The target is a DUF1870 domain-containing protein from Halomonadaceae.

Target sequence: MNAKELQALRKMLMLDVSEAAEIIGGVSKRSWQYWEAGRSPVPDDVEDKMLGLLTQRQYLMDEIEAKLDKEGDTISVPFYVHHAEFSEANPGKGILPWRISQSVAAELYANNLVNLK

Starting nanobody, numbered sequentially along the chain: AVQLQASGGGFVQPGGSLRLSCAASGFTDSITAVGWFRQAPGKEREFVSAITTFFGSTYYADSVKGRFTISRDNSKNTVYLQMNSLRAEDTATYYCAAILVYKGPITDESAYEYWGQGTQVTVSS

In silico complex, binder last:
């Protein structure tokens, strides 16, 4: 994984730099910024964690798309603007599940597959 | 590396129940899903059930829907398969497996990178 790929995936997951640095990297915001700038190579463990998050995202996409195929009508998916709203609806789930849910909902809406609620 | 230990198999009469366990060890934080497959003698290995780690989404083969329930403990290290209303056709060796990186649908055995040793389930009168 190169610097541009890391930054592109972080943005697709709707993570800000501080969230990614703390939760995925276990590092300072500055260390993460060095990876995205190409000043230091992306660690293998960070790449593995990013690929794991993409896997979780893809299974959520697959689940929602399967419901669309069976129902035939446009469905509404929640878009949680704030983490507190997500946490209330999904107890025990943290920042990463919240950001993945936002990322999936936004993509499906942009493709005219769902409405947001 | 990830190691998986399947346990809880045994002999049971039709209509009975068993609970299988899949205990994960090693680098378990990279697991994105755990699935159960089964293979009867002379048959192909088939998908039974799976659960994802972040959202806890559950998947079931049509042949087991309403009878089997997959769940995951709070520690994330053990996945359970509660098997109720057992039938003779449920007799098989049961395997648990883990997905780390997306390689295809959760129902495809080729999506699973790590496999446990099987545990035998025998349903007979």
């Amino acid at each position: 994984m190169n610097a541009k790929e890391l930054q592109a995936l972080r943005k697709m997951l709707m993570l800000d730099v501080s969230e990614a640095a703390e939760i995925i990297g276990g590092v300072s915001k500055r260390s993460w910024q060095y990876w995205e700038a190409g000043r230091s190579p992306v660690p293998d463990d960070v790449e593995d964690k990013m690929l794991g998050l993409l896997t979780q995202r893809q299974y959520l996409m697959d689940e929602i798309e399967a419901k669309l195929d069976k129902e035939g009508d446009t469905i509404s998916v929640p878009f949680y603007v704030h983490h507190a709203e997500f946490s209330e609806a999904n107890p025990g789930k943290g920042i990463l599940p919240w950001r993945i849910s936002q990322s999936v909902a936004a993509e499906l809406y942009a493709n005219n597959l769902v409405n947001l609620k | 590396a990830v190691q998986l230990q399947a346990s809880g198999g045994g002999f049971v009469q039709p209509g009975g129940s068993l609970r299988l366990s899949c205990a994960a060890s090693g680098f378990t934080d990279s697991i994105t899903a755990v699935g159960w497959f089964r293979q009867a003698p002379g048959k192909e290995r088939e998908f039974v059930s799976a659960i994802t780690t972040f959202f806890g989404s559950t998947y079931y083969a049509d042949s087991v829907k309403g009878r089997f329930t997959i769940s995951r403990d709070n520690s994330k290290n053990t996945v359970y398969l509660q098997m109720n209303s057992l039938r003779a056709e449920d007799t098989a060796t049961y395997y648990c497996a883990a997905i780390l990186v997306y390689k295809g649908p959760i129902t495809d055995e080729s999506a699973y990178e790590y496999w446990g040793q099987g545990t035998q389930v025998t349903v007979s009168s």

Every structure and every verdict on binding here comes from computation rather than experiment.

The first variant tests F55M, which is predicted to hurt binding relative to the starting design, the initial template. In the binder's CDR2, Phe55 rests against the target's Leu60, Pro97 and Ile100. Methionine keeps the last two and gains a backbone hydrogen bond to target Lys93, but it loses Leu60, and binder Thr32 stops packing against target Gln56. A flexible chain probably fills this hydrophobic patch less well than a flat ring.

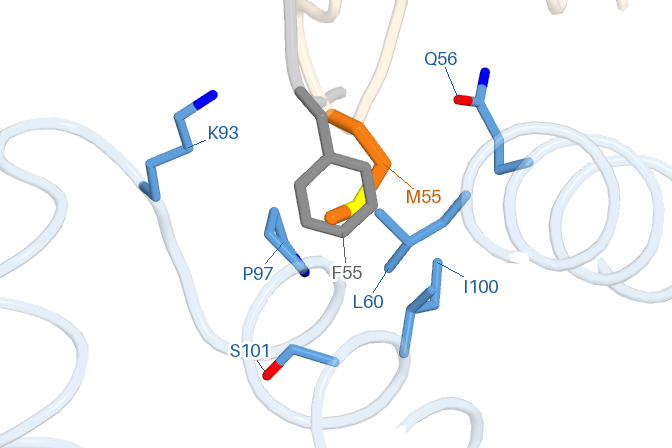
F55M, with the old side chain in gray, the new one in orange and target residues, including Leu60, Lys93, Pro97 and Ile100, in blue. Each close-up shows one of several predicted models, with close polar atoms joined by dashes; some don't hold up in repeat predictions, and the text doesn't count them.

Swapping in T32Q, F55E, S57N and V101N together is expected to leave a far weaker binder. In the template, Thr32 of CDR1 lies against target Gly52, Thr55 and Gln56, Ser57 hydrogen-bonds to target Glu63, and Val101 only grazes the surface. The variant cannot be placed reliably on the target. Putting a charge on the hydrophobic patch is a plausible cause, but no single mutation can be blamed.

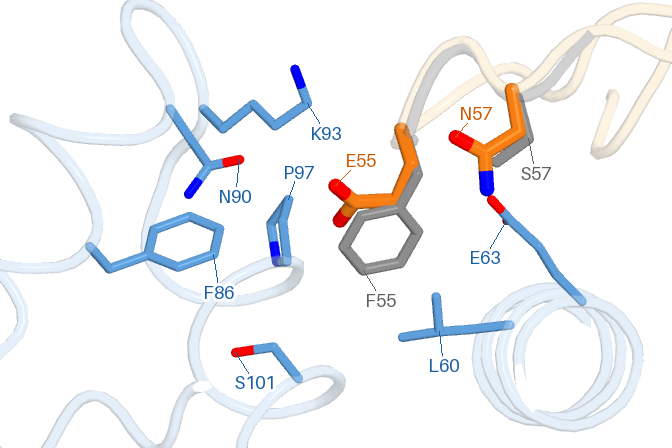
F55E and S57N, laid onto the template's pose, near target Leu60, Glu63, Lys93 and Pro97.

Computed against the template, Y59F comes out positive for binding. The binder's Tyr59, in CDR2, only brushes Glu63 and the target's own Tyr59, whereas phenylalanine settles against Glu63. Losing the hydroxyl may let the ring sit closer. The gain comes even though framework Lys65 now lies near the like-charged target Lys70. This variant becomes the template.

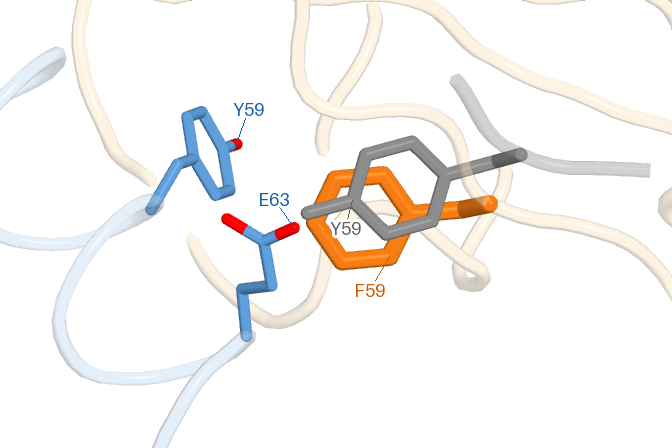
The binder's Y59F beside target Tyr59 and Glu63.

Carrying F55R, F59I, Y102K and I106F, the nanobody is predicted to bind far more weakly than the template. No dependable arrangement of the complex emerges. Three binder rings disappear at once: Phe55 from the hydrophobic patch, Phe59 from target Glu63, and Tyr102 from target Thr55, Gln58 and Tyr59. Two become charged, while Ile106, another partner of target Tyr59, grows bulkier. Any of these changes could contribute.

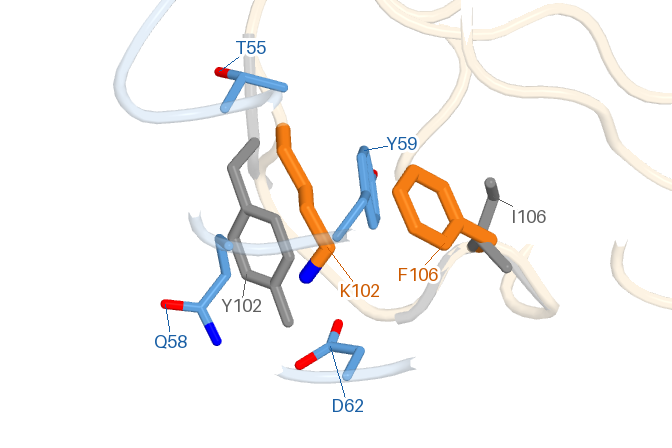
Y102K and I106F, superimposed on the template's pose, with target Thr55, Gln58, Tyr59 and Asp62.

For Y102S, predicted affinity is sharply down. At this CDR3 position, serine preserves the backbone hydrogen bond and packing with target Thr55, but trades the ring's contacts with Gln58 and Tyr59 for a hydrogen bond to Tyr59. Elsewhere, backbone hydrogen bonds from binder Phe54 to target Gln56 and from binder Gly104 to target Tyr59 vanish, and Phe59 leaves target Glu63. In this template, removing the ring appears to unsettle both CDR2 and CDR3.

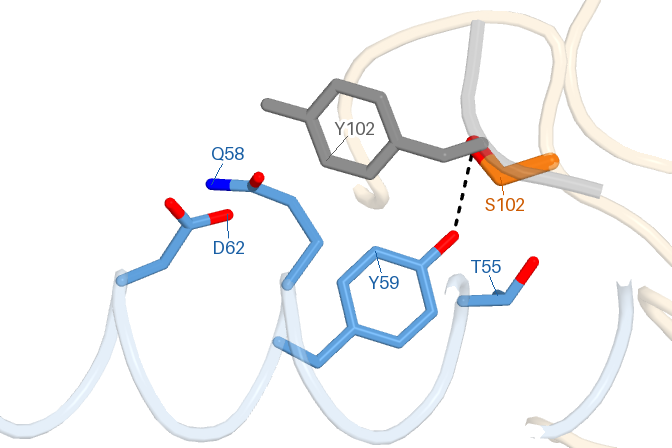
Y102S with target Thr55, Gln58, Tyr59 and Asp62.

The model suggests that T32N leaves affinity lower than before. Asparagine retains threonine's packing against target Gly52 and Thr55 and hydrogen-bonds to Gln56 through both backbone and side chain. Binder Phe55 also gains contact with Gln56. These contacts do not explain the loss, though in general a new hydrogen bond need not repay the cost of stripping water from an amide.

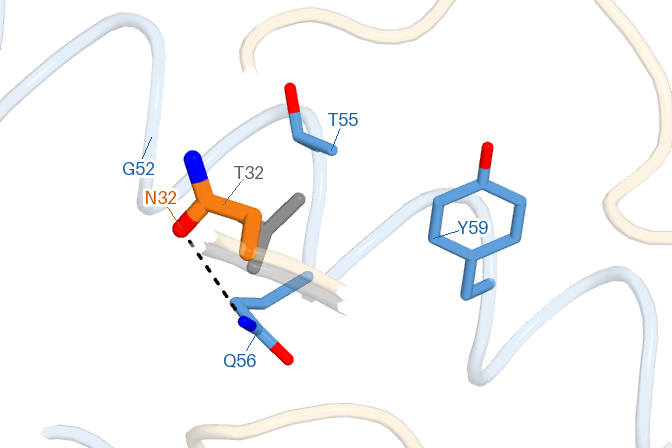
T32N among target Gly52, Thr55, Gln56 and Tyr59.

Binding is next evaluated for F54W, which weakens it in the prediction. Phe54, in CDR2, lies against target Leu53, Gln56, Leu96, Pro97 and Ile100. Tryptophan reaches the same residues but gives up the backbone hydrogen bond to Gln56. The larger ring may displace the main chain without finding any new partner in return.

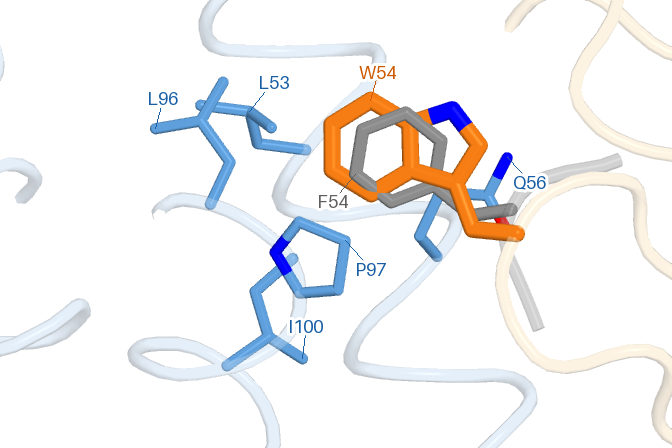
F54W with target Leu53, Gln56, Leu96, Pro97 and Ile100.

Introducing F55Y is expected to make the nanobody a much weaker binder. Tyrosine still meets target Leu60 and Pro97, but no longer Ile100. The only chemical difference is a hydroxyl, which probably suits this nonpolar site poorly and shifts the ring. Together with the methionine result, this suggests that the site is sensitive to both shape and polarity.

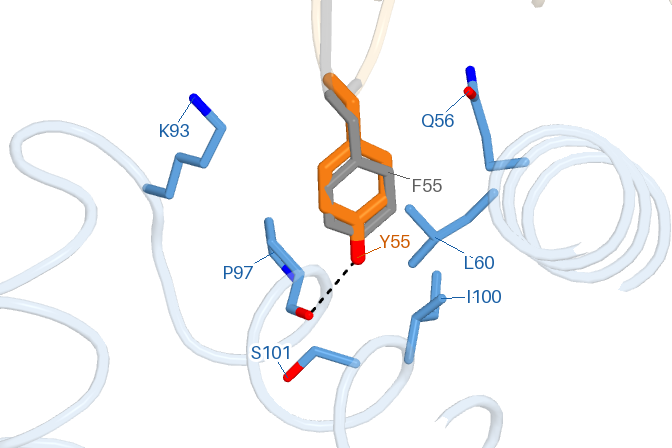
F55Y near target Leu60, Lys93, Pro97 and Ile100.

Set against the template, the combination of F54L, I99L, V101Q and K103R gives a computed gain in binding. Leu54 keeps the backbone hydrogen bond to target Gln56 and contact with Gln56 and Pro97, while relinquishing Leu53, Leu96 and Ile100. Its neighbour Phe55 gains a backbone hydrogen bond to target Lys93. In CDR3, Leu99 meets target Tyr59 as isoleucine did, and Gln101 lies against target Leu51, which valine hardly reached. Arg103, like the lysine before it, has no lasting partner on the target. The credit cannot be divided, and all four mutations pass into the new template.

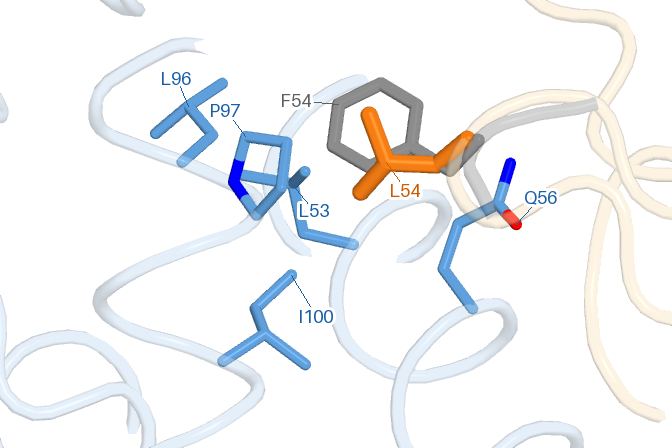
F54L with target Leu53, Gln56, Leu96, Pro97 and Ile100.

With Y102D, the binder is predicted to be far weaker than this template. Tyrosine supplies a backbone hydrogen bond to target Thr55 and spreads across Thr55, Gln58 and Tyr59. Aspartate loses the bond and only skims Thr55 and Tyr59. A short carboxylate is costly to remove from water, and the nearby target Asp62 may repel it.

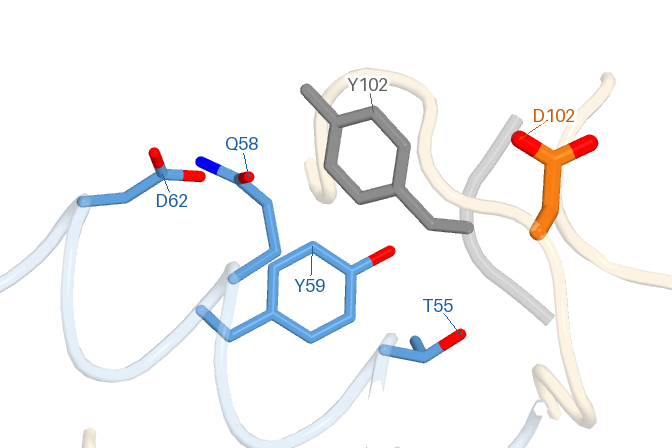
Y102D beside target Thr55, Gln58, Tyr59 and Asp62.

Y102S is tried again on the current template, and predicted affinity is up. Serine gives up the ring's packing but holds the backbone hydrogen bond to target Thr55, while binder Thr32 exchanges contact with target Gly52 for Tyr59. The backbone bonds from binder positions 54 and 104 are not lost this time. Since the two backgrounds differ only by F54L, I99L, V101Q and K103R, something in that set presumably lets the loops sit well without the ring. Ser102 joins the template.

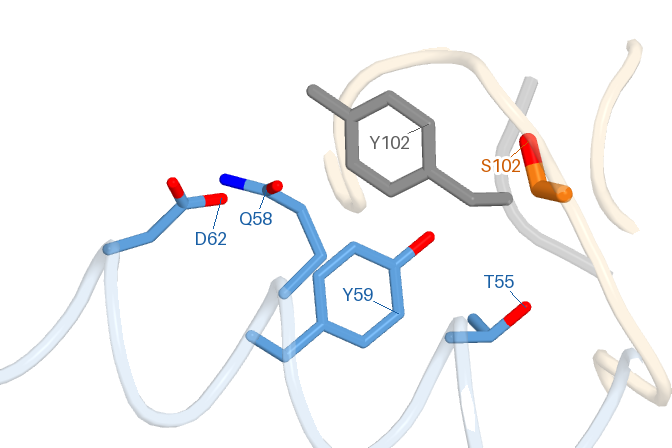
Y102S in this template, with target Thr55, Gln58, Tyr59 and Asp62.

The model indicates that T32S, T58R, P105T and I106V together leave affinity far lower than before. The variant finds no convincing binding position. In the template, Thr32 and Ile106 both press on target Tyr59, and each is trimmed by a methyl group. Thr58 and Pro105 make only glancing contacts, although replacing proline could loosen CDR3. These effects cannot be separated.

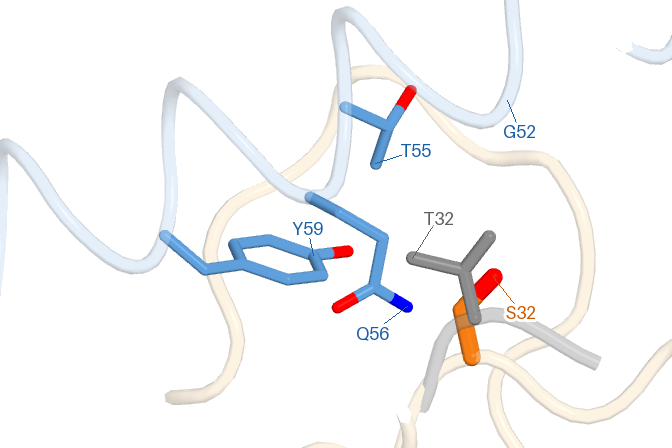
T32S with target Gly52, Thr55, Gln56 and Tyr59.

Evaluated alone, S57I severely hurts predicted binding. Ser57 of CDR2 both touches and hydrogen-bonds to target Glu63, and with isoleucine the modelled complex becomes uncertain. A bulky, branched hydrocarbon offers the carboxylate no hydrogen-bond donor and probably crowds it as well.

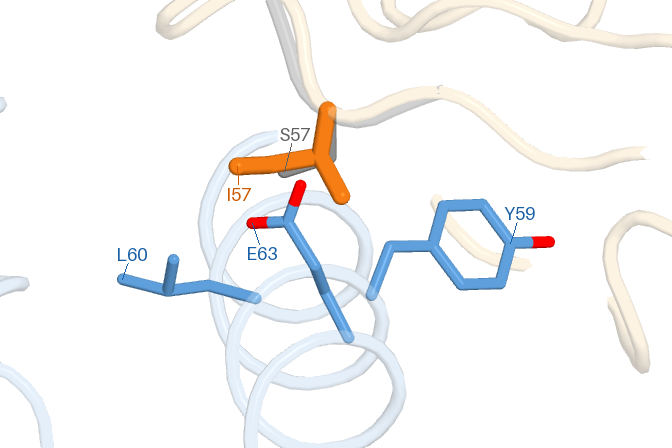
S57I, laid onto the template's pose, near target Tyr59, Leu60 and Glu63.

Swapping in F59L, L99P, S102T and I106V is expected to yield a far weaker binder, and its placement on the target is unresolved. The template's Phe59, Leu99 and Ile106 all bear on target Tyr59, so much of that ring's surroundings changes at once. Proline may also distort CDR3, and threonine adds a branch where the backbone bonds to target Thr55. The individual contributions are unknown.

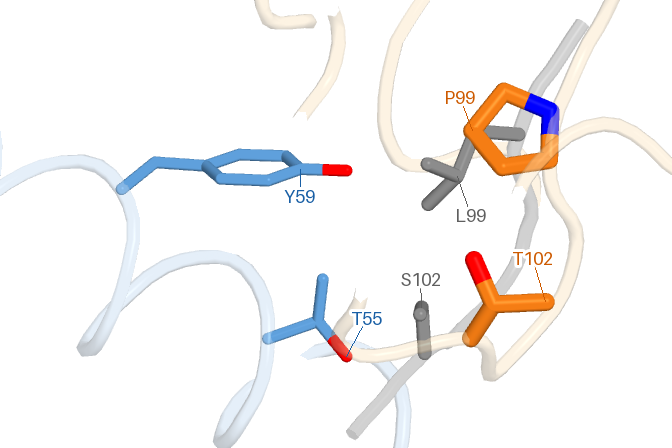
S102T and L99P with target Thr55 and Tyr59.

Computed against the template, L99F is strongly negative for binding. Leucine fits against target Tyr59, whereas the phenylalanine variant gives no trustworthy complex. Isoleucine and leucine both make this contact, so the space probably suits a medium aliphatic side chain and is too tight for a rigid ring.

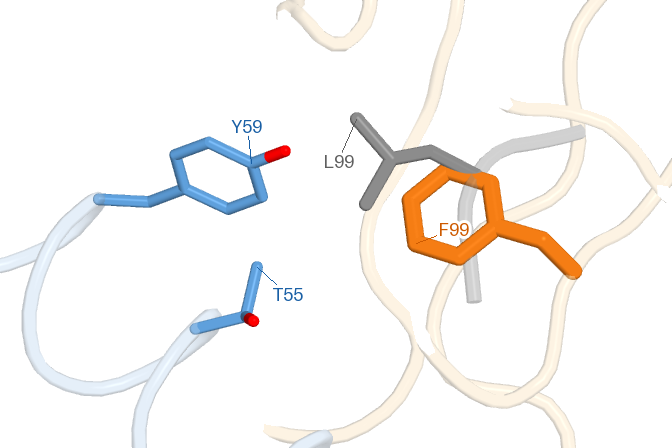
L99F beside target Thr55 and Tyr59.

Carrying I106M, the nanobody is modelled as a weaker binder than the template. Methionine still touches target Tyr59, but the backbone hydrogen bond from binder Gly104 to that residue is lost. Branched isoleucine may brace this stretch of CDR3 in a way that a flexible chain does not.

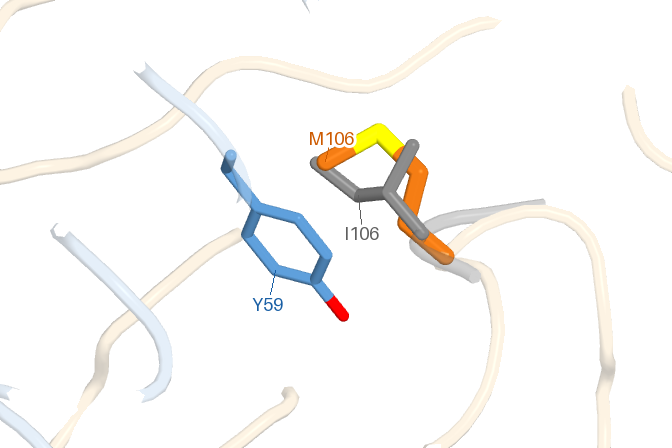
I106M beside target Tyr59.

The best design overall is the template that carries F54L, Y59F, I99L, V101Q, Y102S and K103R. It is predicted to bind far better than the starting nanobody, and its interface is modelled with confidence.

Final sequence: AVQLQASGGGFVQPGGSLRLSCAASGFTDSITAVGWFRQAPGKEREFVSAITTLFGSTFYADSVKGRFTISRDNSKNTVYLQMNSLRAEDTATYYCAALLQSRGPITDESAYEYWGQGTQVTVSS

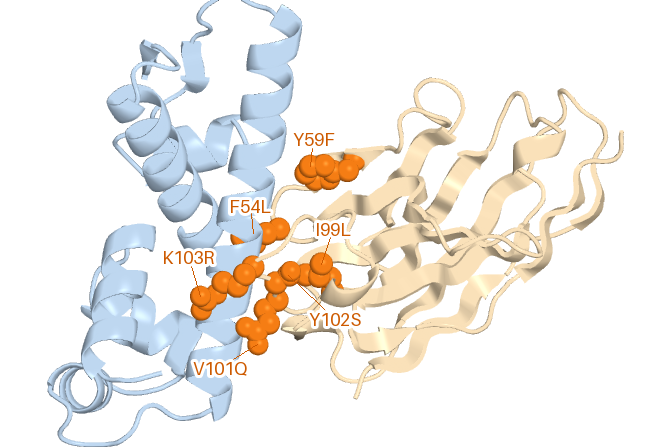
The whole final complex, with the target in pale blue, the binder in pale orange and the side chains that differ from the start as orange spheres.

The predictions favor a binder that surrounds the target's Tyr59 with closely fitted side chains: Thr32, Thr52, Phe59, Leu99 and Ile106, supported by a backbone hydrogen bond from Gly104. On the binder, they prefer threonine to asparagine at 32, phenylalanine to tyrosine at 59, and branched aliphatic residues at 99 and 106. The target's hydrophobic patch of Leu60, Pro97 and Ile100 is best served by phenylalanine at binder position 55, and its Glu63 by a small hydrogen-bond donor, serine, at 57.

The favored design also preserves backbone hydrogen bonds from Thr32 and Leu54 to target Gln56, which binder Thr53 engages too, and from Ser102 to target Thr55. Leu54 and Gln101, which reaches target Leu51, are supported only as part of a set with Leu99 and Arg103. Serine outperforms tyrosine at 102 only with that set in place.

The predictions argue against a hydroxyl or a flexible chain at binder position 55, tryptophan at 54, isoleucine at 57, phenylalanine at 99, aspartate at 102 and methionine at 106. They also favor checking the main chain after every mutation, because a side chain can keep all its packing partners while a backbone hydrogen bond, and predicted affinity with it, slips away.